# Side-chain swaps in a minibinder against a bacterial N-acetyltransferase

An exposed β-strand offers backbone groups that need hydrogen-bond partners, while the helices beside it mix greasy side chains with polar and charged ones. A binder has to satisfy both surfaces at once and make up for the water it displaces. Here a 67-residue minibinder faces that problem on a bacterial N-acetyltransferase.

Target sequence: MNIELIEDNHNAVFSELISGLKRHRTEHMGPEEPLPLGLTIKDTQDKVIGGIGGRTIYRNWLIEVLWIDDSLRGQGYGRKLIEQAEELAKQRGCVVAQLDTLEFQAADFYQKMGFEVVGTVPAFEGSPARYFMLKHF

Starting binder sequence: SEEEEEEEVLKQAKKTIKSMAKIFEIKGKAEIKKEAKNKYSAEYESNGQQYLITVTPKSASLTIRPA

Folding the sequences together gives this model.
């Protein structure tokens, strides 16, 4: 047995570690892999001006990004993106949605959508608070 | 078979297009158009705007254009 610092080949070594985690997960939970779930809003030039992205696994919808360009603000597109993506997640058999966010204003938006805070990393100097949120369908 | 897979993709695309039109409050009817293998679209025109919904098994998009 030899213990070494990783000085080079970070991506290759990390891929090996990730492969080990995936084998362990498969042994415990079976062969299911995360399945991407994404919606975009585009302008006439095919530029993305809003969207929601994440994945589904183990009947969970993991929301990873939600963004709305300023040009679309105030028109309910954030709510509509979540509602449509939730329908797709439910069709896949998901029963919950989860996310984390760095901004308290974003927490209010998600609470209006039926999410609740289930964990908090408090703010400290140079770091905002982080909220972990869950919605049961 | 490939034909059974495409039929299921089309069935799901119709559901998603219908759901998107409802949730985004896009009025009217549109024909479902095949853009490519596993890629379908529907184009709507309402209140001086065009809407294009495009779906694949893993994604969907809404394009908003002036009419």
């Amino acid at each position: 047995m030899n213990i070494e610092l990783i000085e080079d080949n970070h991506n290759a070594v990390f891929s090996e570690l990730i492969s080990g985690l995936k084998r362990h997960r498969t042994e415990h939970m079976g062969p299911e892999e995360p399945l991407p779930l994404g919606l975009t809003i585009k302008d006439t030039q095919d530029k993305v001006i809003g969207g929601i992205g994440g994945r589904t696994i183990y009947r969970n919808w993991l929301i990873e990004v939600l963004w709305i360009d300023d040009s679309l603000r105030g028109q309910g597109y954030g709510r509509k993106l979540i509602e449509q993506a939730e329908e797709l997640a439910k069709q896949r058999g998901c029963v919950v949605a989860q996310l984390d966010t760095l901004e308290f204003q974003a927490a209010d938006f998600y609470q209006k959508m039926g999410f609740e805070v289930v964990g908090t990393v408090p703010a400290f100097e140079g770091s905002p608070a982080r909220y972990f949120m869950l919605k049961h369908f | 078979s490939e034909e059974e897979e495409e039929e299921e993709v089309l069935k799901q695309a119709k559901k998603t297009i219908k759901s998107m039109a409802k949730i985004f409050e896009i009025k009217g009817k549109a024909e479902i158009k095949k853009e490519a293998k596993n890629k379908y679209s529907a184009e709507y025109e309402s209140n001086g705007q065009q809407y294009l919904i495009t779906v694949t098994p893993k994604s969907a998009s809404l394009t908003i254009r002036p009419a």

Every structure here is predicted, and every judgment of binding is computed from those structures rather than measured.

At the start, the binder's fourth strand pairs with target Gly38, Thr40 and Lys42, while its first helix lies along the target helix running from Tyr77 to Leu88 and beyond. Each mutant is made from the baseline, the best design so far, and compared with it. Swaps carry forward only when a mutant becomes the new baseline.

## Ile23 to Leu

Swapping binder Ile23 to Leu makes the modelled interaction far weaker. Isoleucine rests against target Lys80, Glu83 and Gln84, whereas the mutant cannot be placed reliably on the target. The two side chains are equally large, so shape may matter, but there are no dependable new contacts to confirm this.

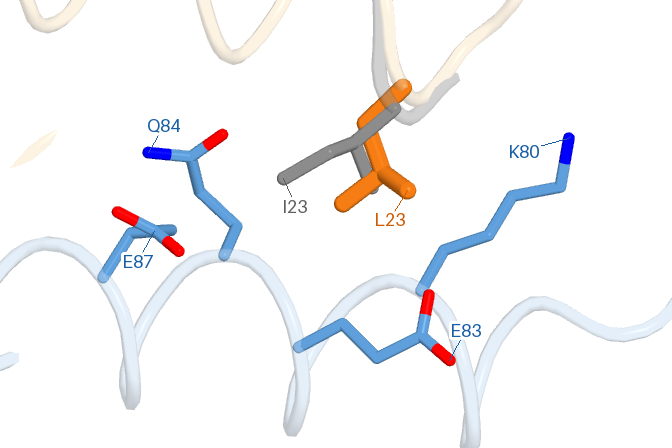
Binder Ile23 to Leu, with the old side chain in gray, the new one in orange, and target Lys80, Glu83, Gln84 and Glu87 in blue. Only one of the repeated predictions is pictured each time, with dashes for its possible hydrogen bonds; the text follows the consensus of the predictions, so the two can differ.

## Thr63 to Ala

With binder Thr63 changed to Ala, the design ranks about the same. Threonine lies against target Lys42, which alanine hardly reaches, so this side-chain contact appears dispensable.

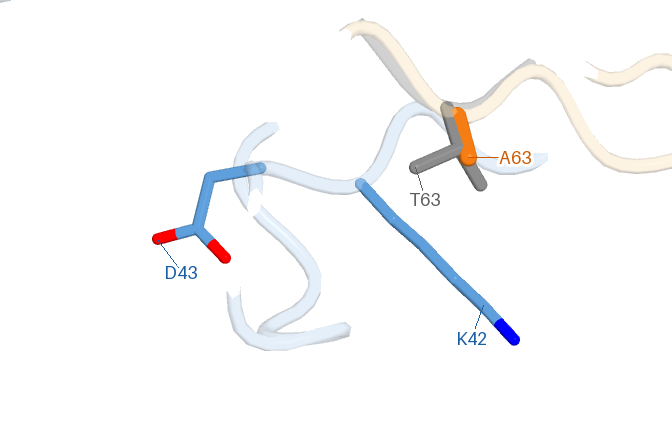
Binder Thr63 to Ala, beside target Lys42 and Asp43.

## Phe24 to Val

The binder swap Phe24 to Val is expected to reduce affinity. The ring spans target Tyr77, Lys80 and Leu81, while valine only grazes Tyr77. Other helix contacts shift too: binder Ser19 and Met20 lose their hydrogen bonds to target Gln84, although Met20 gains target Leu39. The large ring probably helps seat the helix.

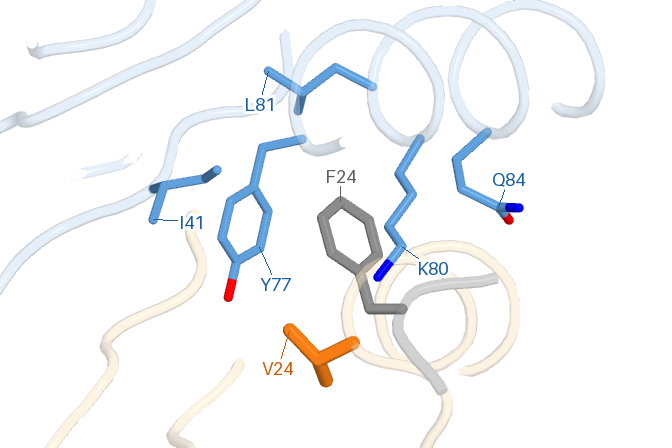
Binder Phe24 to Val, among target Ile41, Tyr77, Lys80, Leu81 and Gln84.

## Lys58 to Tyr

Changing binder Lys58 to Tyr strengthens the modelled interaction, and this mutant becomes the baseline. Both side chains lean on target Leu35 from the loop before the pairing strand, but Tyr58 adds a backbone hydrogen bond with target Gly38. The ring plausibly suits a greasy neighbor better than charged lysine does, settling the backbone where it can extend the pairing.

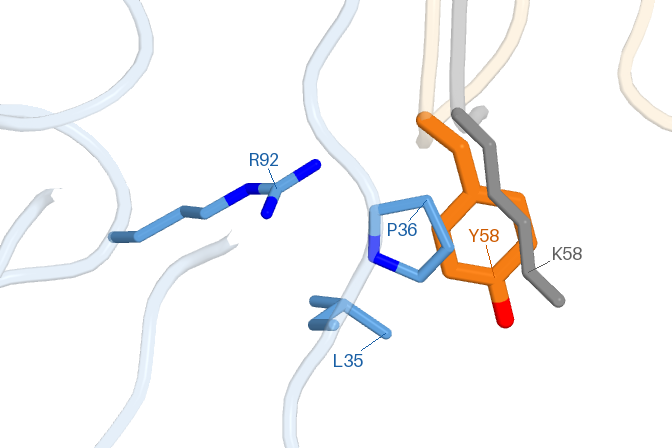
Binder Lys58 to Tyr, near target Leu35, Pro36 and Arg92.

## Gln12 to Asn and Ser59 to Gly

Together, binder Gln12 to Asn and Ser59 to Gly rank higher, and both join the baseline. In the helix, position 12 loses a faint contact with target Gln91. In the loop, serine only brushes target Gly38, while glycine also brushes Leu37 and Leu88. Glycine may allow a closer approach, but neither swap is tested alone, so the credit cannot be assigned.

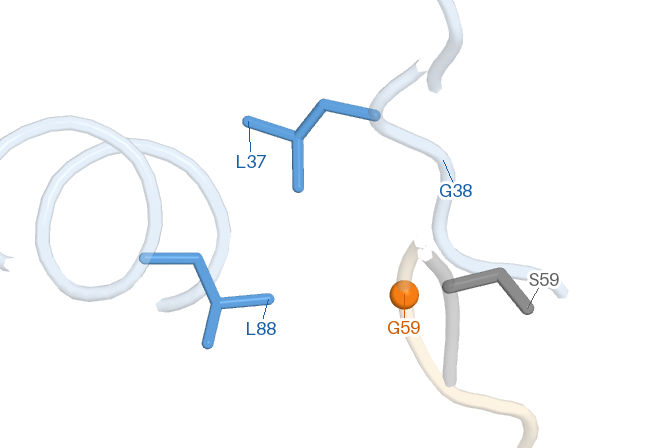
Binder Ser59 to Gly, near target Leu37, Gly38 and Leu88.

## Leu62 to Phe

The binder mutant Leu62 to Phe is less likely to bind, by the model. It keeps the backbone hydrogen bonds with target Thr40 and Lys42 and adds contact with Ile41. These contacts do not explain the loss, though the ring may be awkward to accommodate.

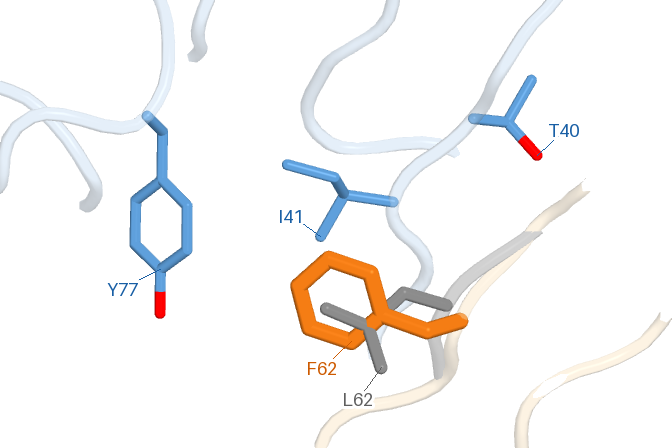
Binder Leu62 to Phe, beside target Thr40, Ile41 and Tyr77.

## Phe24 to Asn and Leu62 to Lys

Combining binder Phe24 to Asn with Leu62 to Lys ranks far lower. In the baseline, Phe24 meets target Tyr77, Lys80 and Leu81, and Leu62 pairs with target Thr40 and Lys42. The mutant has no trustworthy bound arrangement. Making two hydrophobic positions polar probably disrupts packing, though their separate effects are unknown.

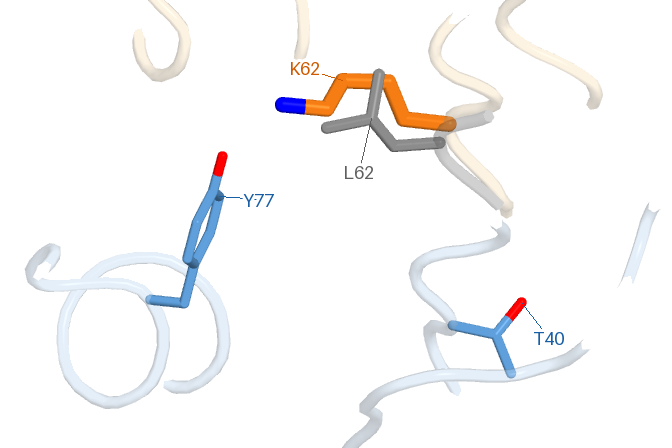
Binder Leu62 to Lys, with target Thr40 and Tyr77.

## Glu25 to Gly

Swapping binder Glu25 to Gly leaves predicted affinity essentially unchanged. The loop loses its salt bridge with target Lys80, while binder Ser19 gains a hydrogen bond to target Glu87. Either the bridge is worth little or the new bond offsets its loss.

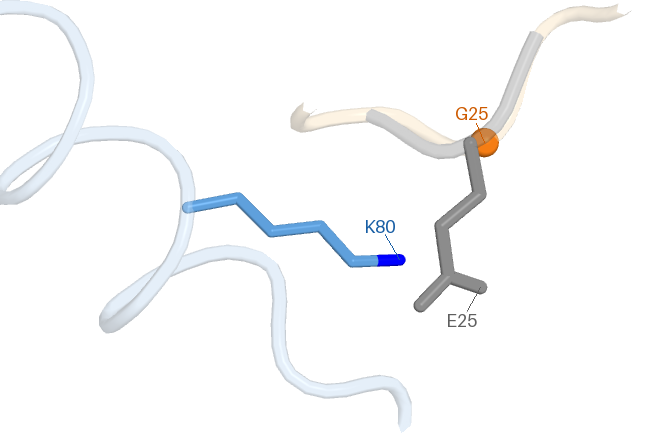
Binder Glu25 to Gly, near target Lys80.

## Ile23 to Glu

The modelled interaction gets weaker when binder Ile23 changes to Glu. Glutamate keeps contact with target Lys80, adds a backbone hydrogen bond to it and forms a salt bridge with Arg79. However, it gives up packing against target Glu83 and Gln84 and puts negative charge near Glu83. Lost fit and repulsion seem to outweigh the new bonds.

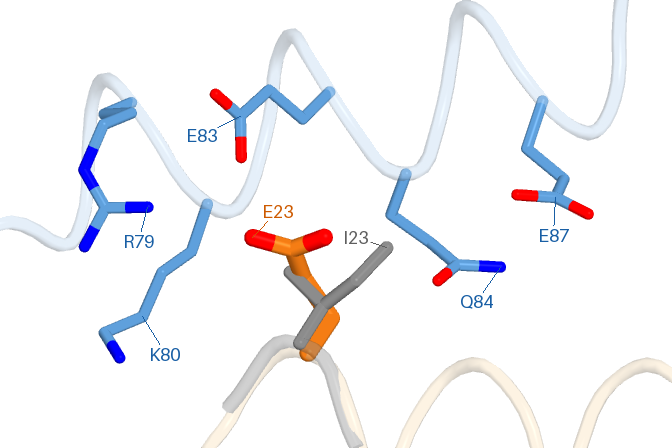
Binder Ile23 to Glu, among target Arg79, Lys80, Glu83, Gln84 and Glu87.

## Arg65 to Thr

Binder Arg65 to Thr ranks about level with the baseline. Both residues touch target Thr44, suggesting that this end of the strand needs neither arginine's length nor its charge.

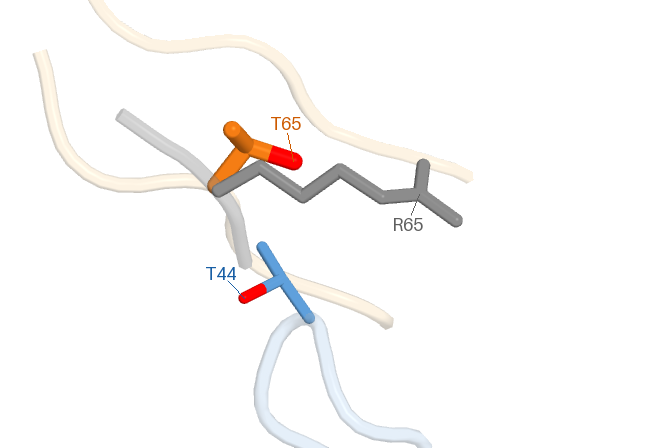
Binder Arg65 to Thr, beside target Thr44.

## Lys15 to Leu and Pro66 to Ser

With Lys15 to Leu and Pro66 to Ser, the binder is about as likely to bind, by the model. Position 15 loses contact with target Gln91, position 66 still skims target Thr44, and binder Ile64 gains a backbone hydrogen bond with that threonine. These changes may be minor, or they may cancel.

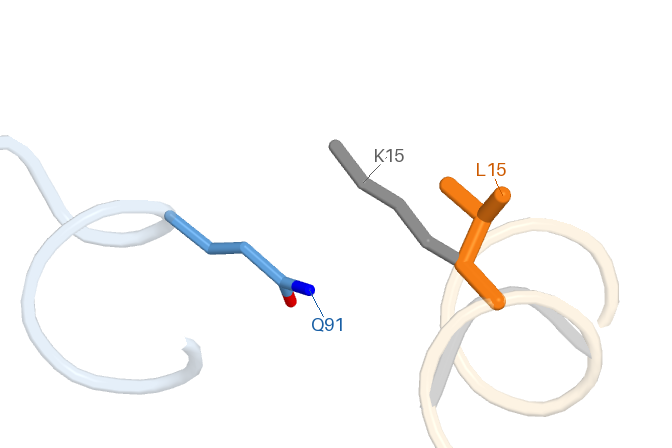
Binder Lys15 to Leu, near target Gln91.

## Ile64 to Met

Changing binder Ile64 to Met makes little difference to expected affinity. Methionine preserves the contact with target Ile41 and the backbone pairing with Lys42, and also reaches Tyr77. Either hydrophobic side chain appears adequate.

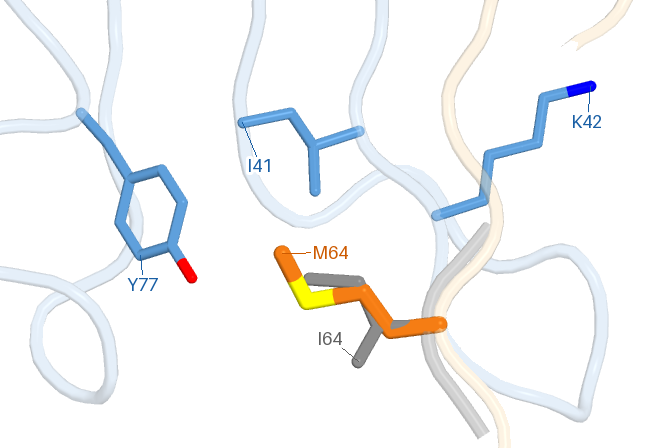
Binder Ile64 to Met, beside target Ile41, Lys42 and Tyr77.

## Ala60 to Val

The binder mutant Ala60 to Val ranks lower. Its backbone still pairs with target Gly38 and Thr40, but neighboring binder Ser61 loses contact with Thr40. The bulkier, branched side chain may hinder close seating of the strand.

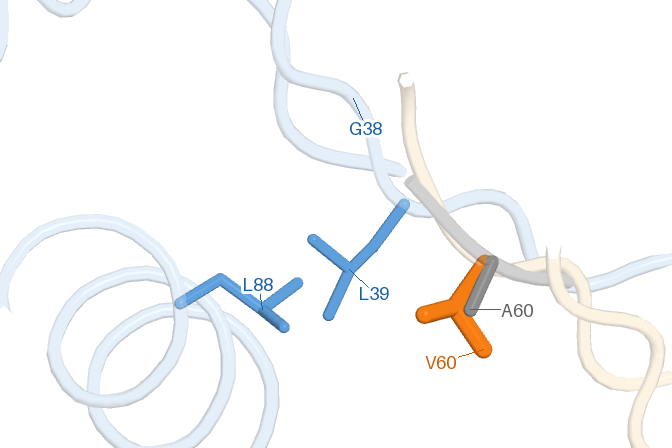
Binder Ala60 to Val, near target Gly38, Leu39 and Leu88.

## Ala60 to Gly

Binder Ala60 to Gly is expected to enhance affinity and enters the baseline. Pairing with target Gly38 and Thr40 persists, while binder Ser19 gains a hydrogen bond to target Glu87, and binder Met20 and Pro66 settle against target Leu39 and Thr44, respectively. Glycine ranks above alanine, and alanine above valine, which suggests that less bulk here lets the surrounding surfaces fit together.

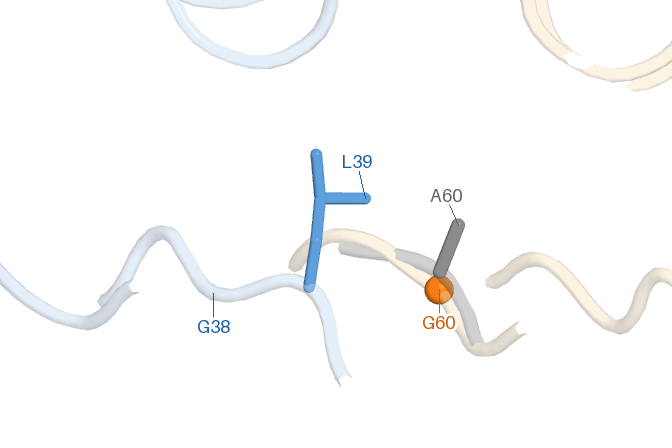
Binder Ala60 to Gly, near target Gly38 and Leu39.

## Met20 to Leu and Tyr58 to Asn

Pairing binder Met20 to Leu with Tyr58 to Asn weakens the modelled interaction. Position 20 keeps its contacts with target Gln84 but loses Leu39. Position 58 keeps target Pro36 and the Gly38 hydrogen bond but loses Leu35. Either lost hydrophobic contact, or both, could be responsible.

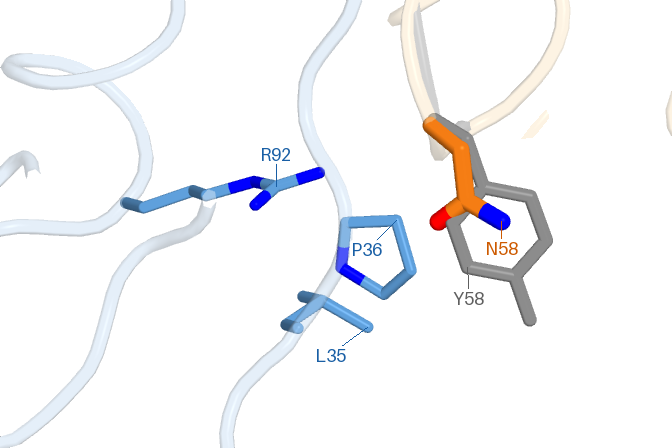
Binder Tyr58 to Asn, near target Leu35, Pro36 and Arg92.

## Leu62 to Arg and Thr63 to Glu

By the model, a binder carrying Leu62 to Arg and Thr63 to Glu is far less likely to bind. Backbone pairing at position 62 survives, and Glu63 still touches target Lys42, but its charge lies near the like-charged target Asp46. Binder Phe24 also trades target Leu81 for Ile41. Repulsion and a charge in place of leucine are both plausible costs, which this mutant cannot separate.

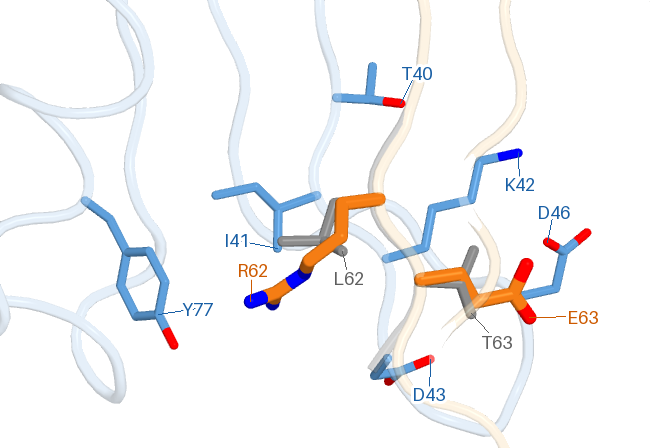
Binder Leu62 to Arg and Thr63 to Glu, with target Thr40, Ile41, Lys42, Asp43, Asp46 and Tyr77.

## Asn38 to Ser

Swapping binder Asn38 to Ser leaves the ranking much as it was. Neither residue makes lasting contact with the target from this loop, consistent with the neutral result.

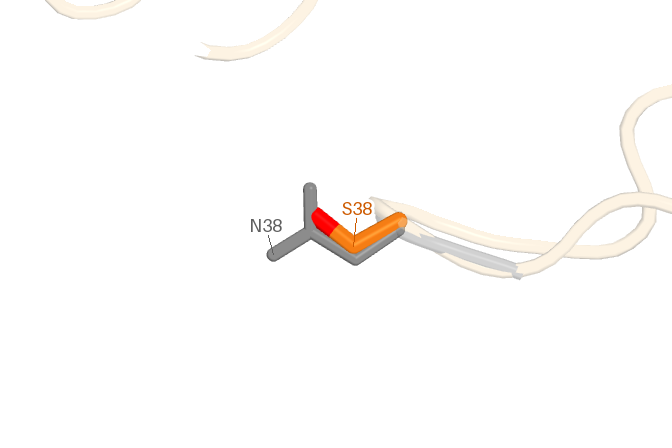
Binder Asn38 to Ser, with no target residue close enough to be drawn.

## The resulting design

The best design is the Ala60 to Gly mutant, which also carries Gln12 to Asn, Lys58 to Tyr and Ser59 to Gly. It ranks far above the start, and its interface is predicted with confidence.

Final binder sequence: SEEEEEEEVLKNAKKTIKSMAKIFEIKGKAEIKKEAKNKYSAEYESNGQQYLITVTPYGGSLTIRPA

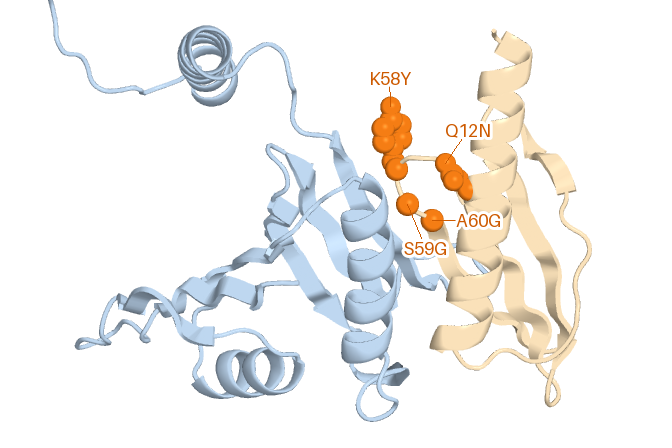
The final complex, with the target in pale blue, the binder in pale orange and side chains that differ from the start as orange spheres.

## What this target wants from a binder

The predictions favor continuous backbone pairing from binder positions 58, 60, 62 and 64 to target Gly38, Thr40 and Lys42. Along that stretch they prefer tyrosine at 58 against target Leu35 and Pro36, glycine at 60, leucine at 62, and isoleucine or methionine at 64. Binder Gly59 is supported only in combination with Asn12.

On the binder helix, they favor β-branched Ile23 and aromatic Phe24 against the target helix. The best design also retains Met20 against target Leu39, and Ser19 hydrogen-bonded to target Gln84 and Glu87. Binder positions 25, 38, 63 and 65 each tolerate the smaller residue tested alone there.

The predictions disfavor added bulk at binder positions 60 and 62, leucine or glutamate at 23, a small side chain at 24, and the combinations that put charge at 62. Across these mutants, close fit appears to count for more than an extra contact or salt bridge.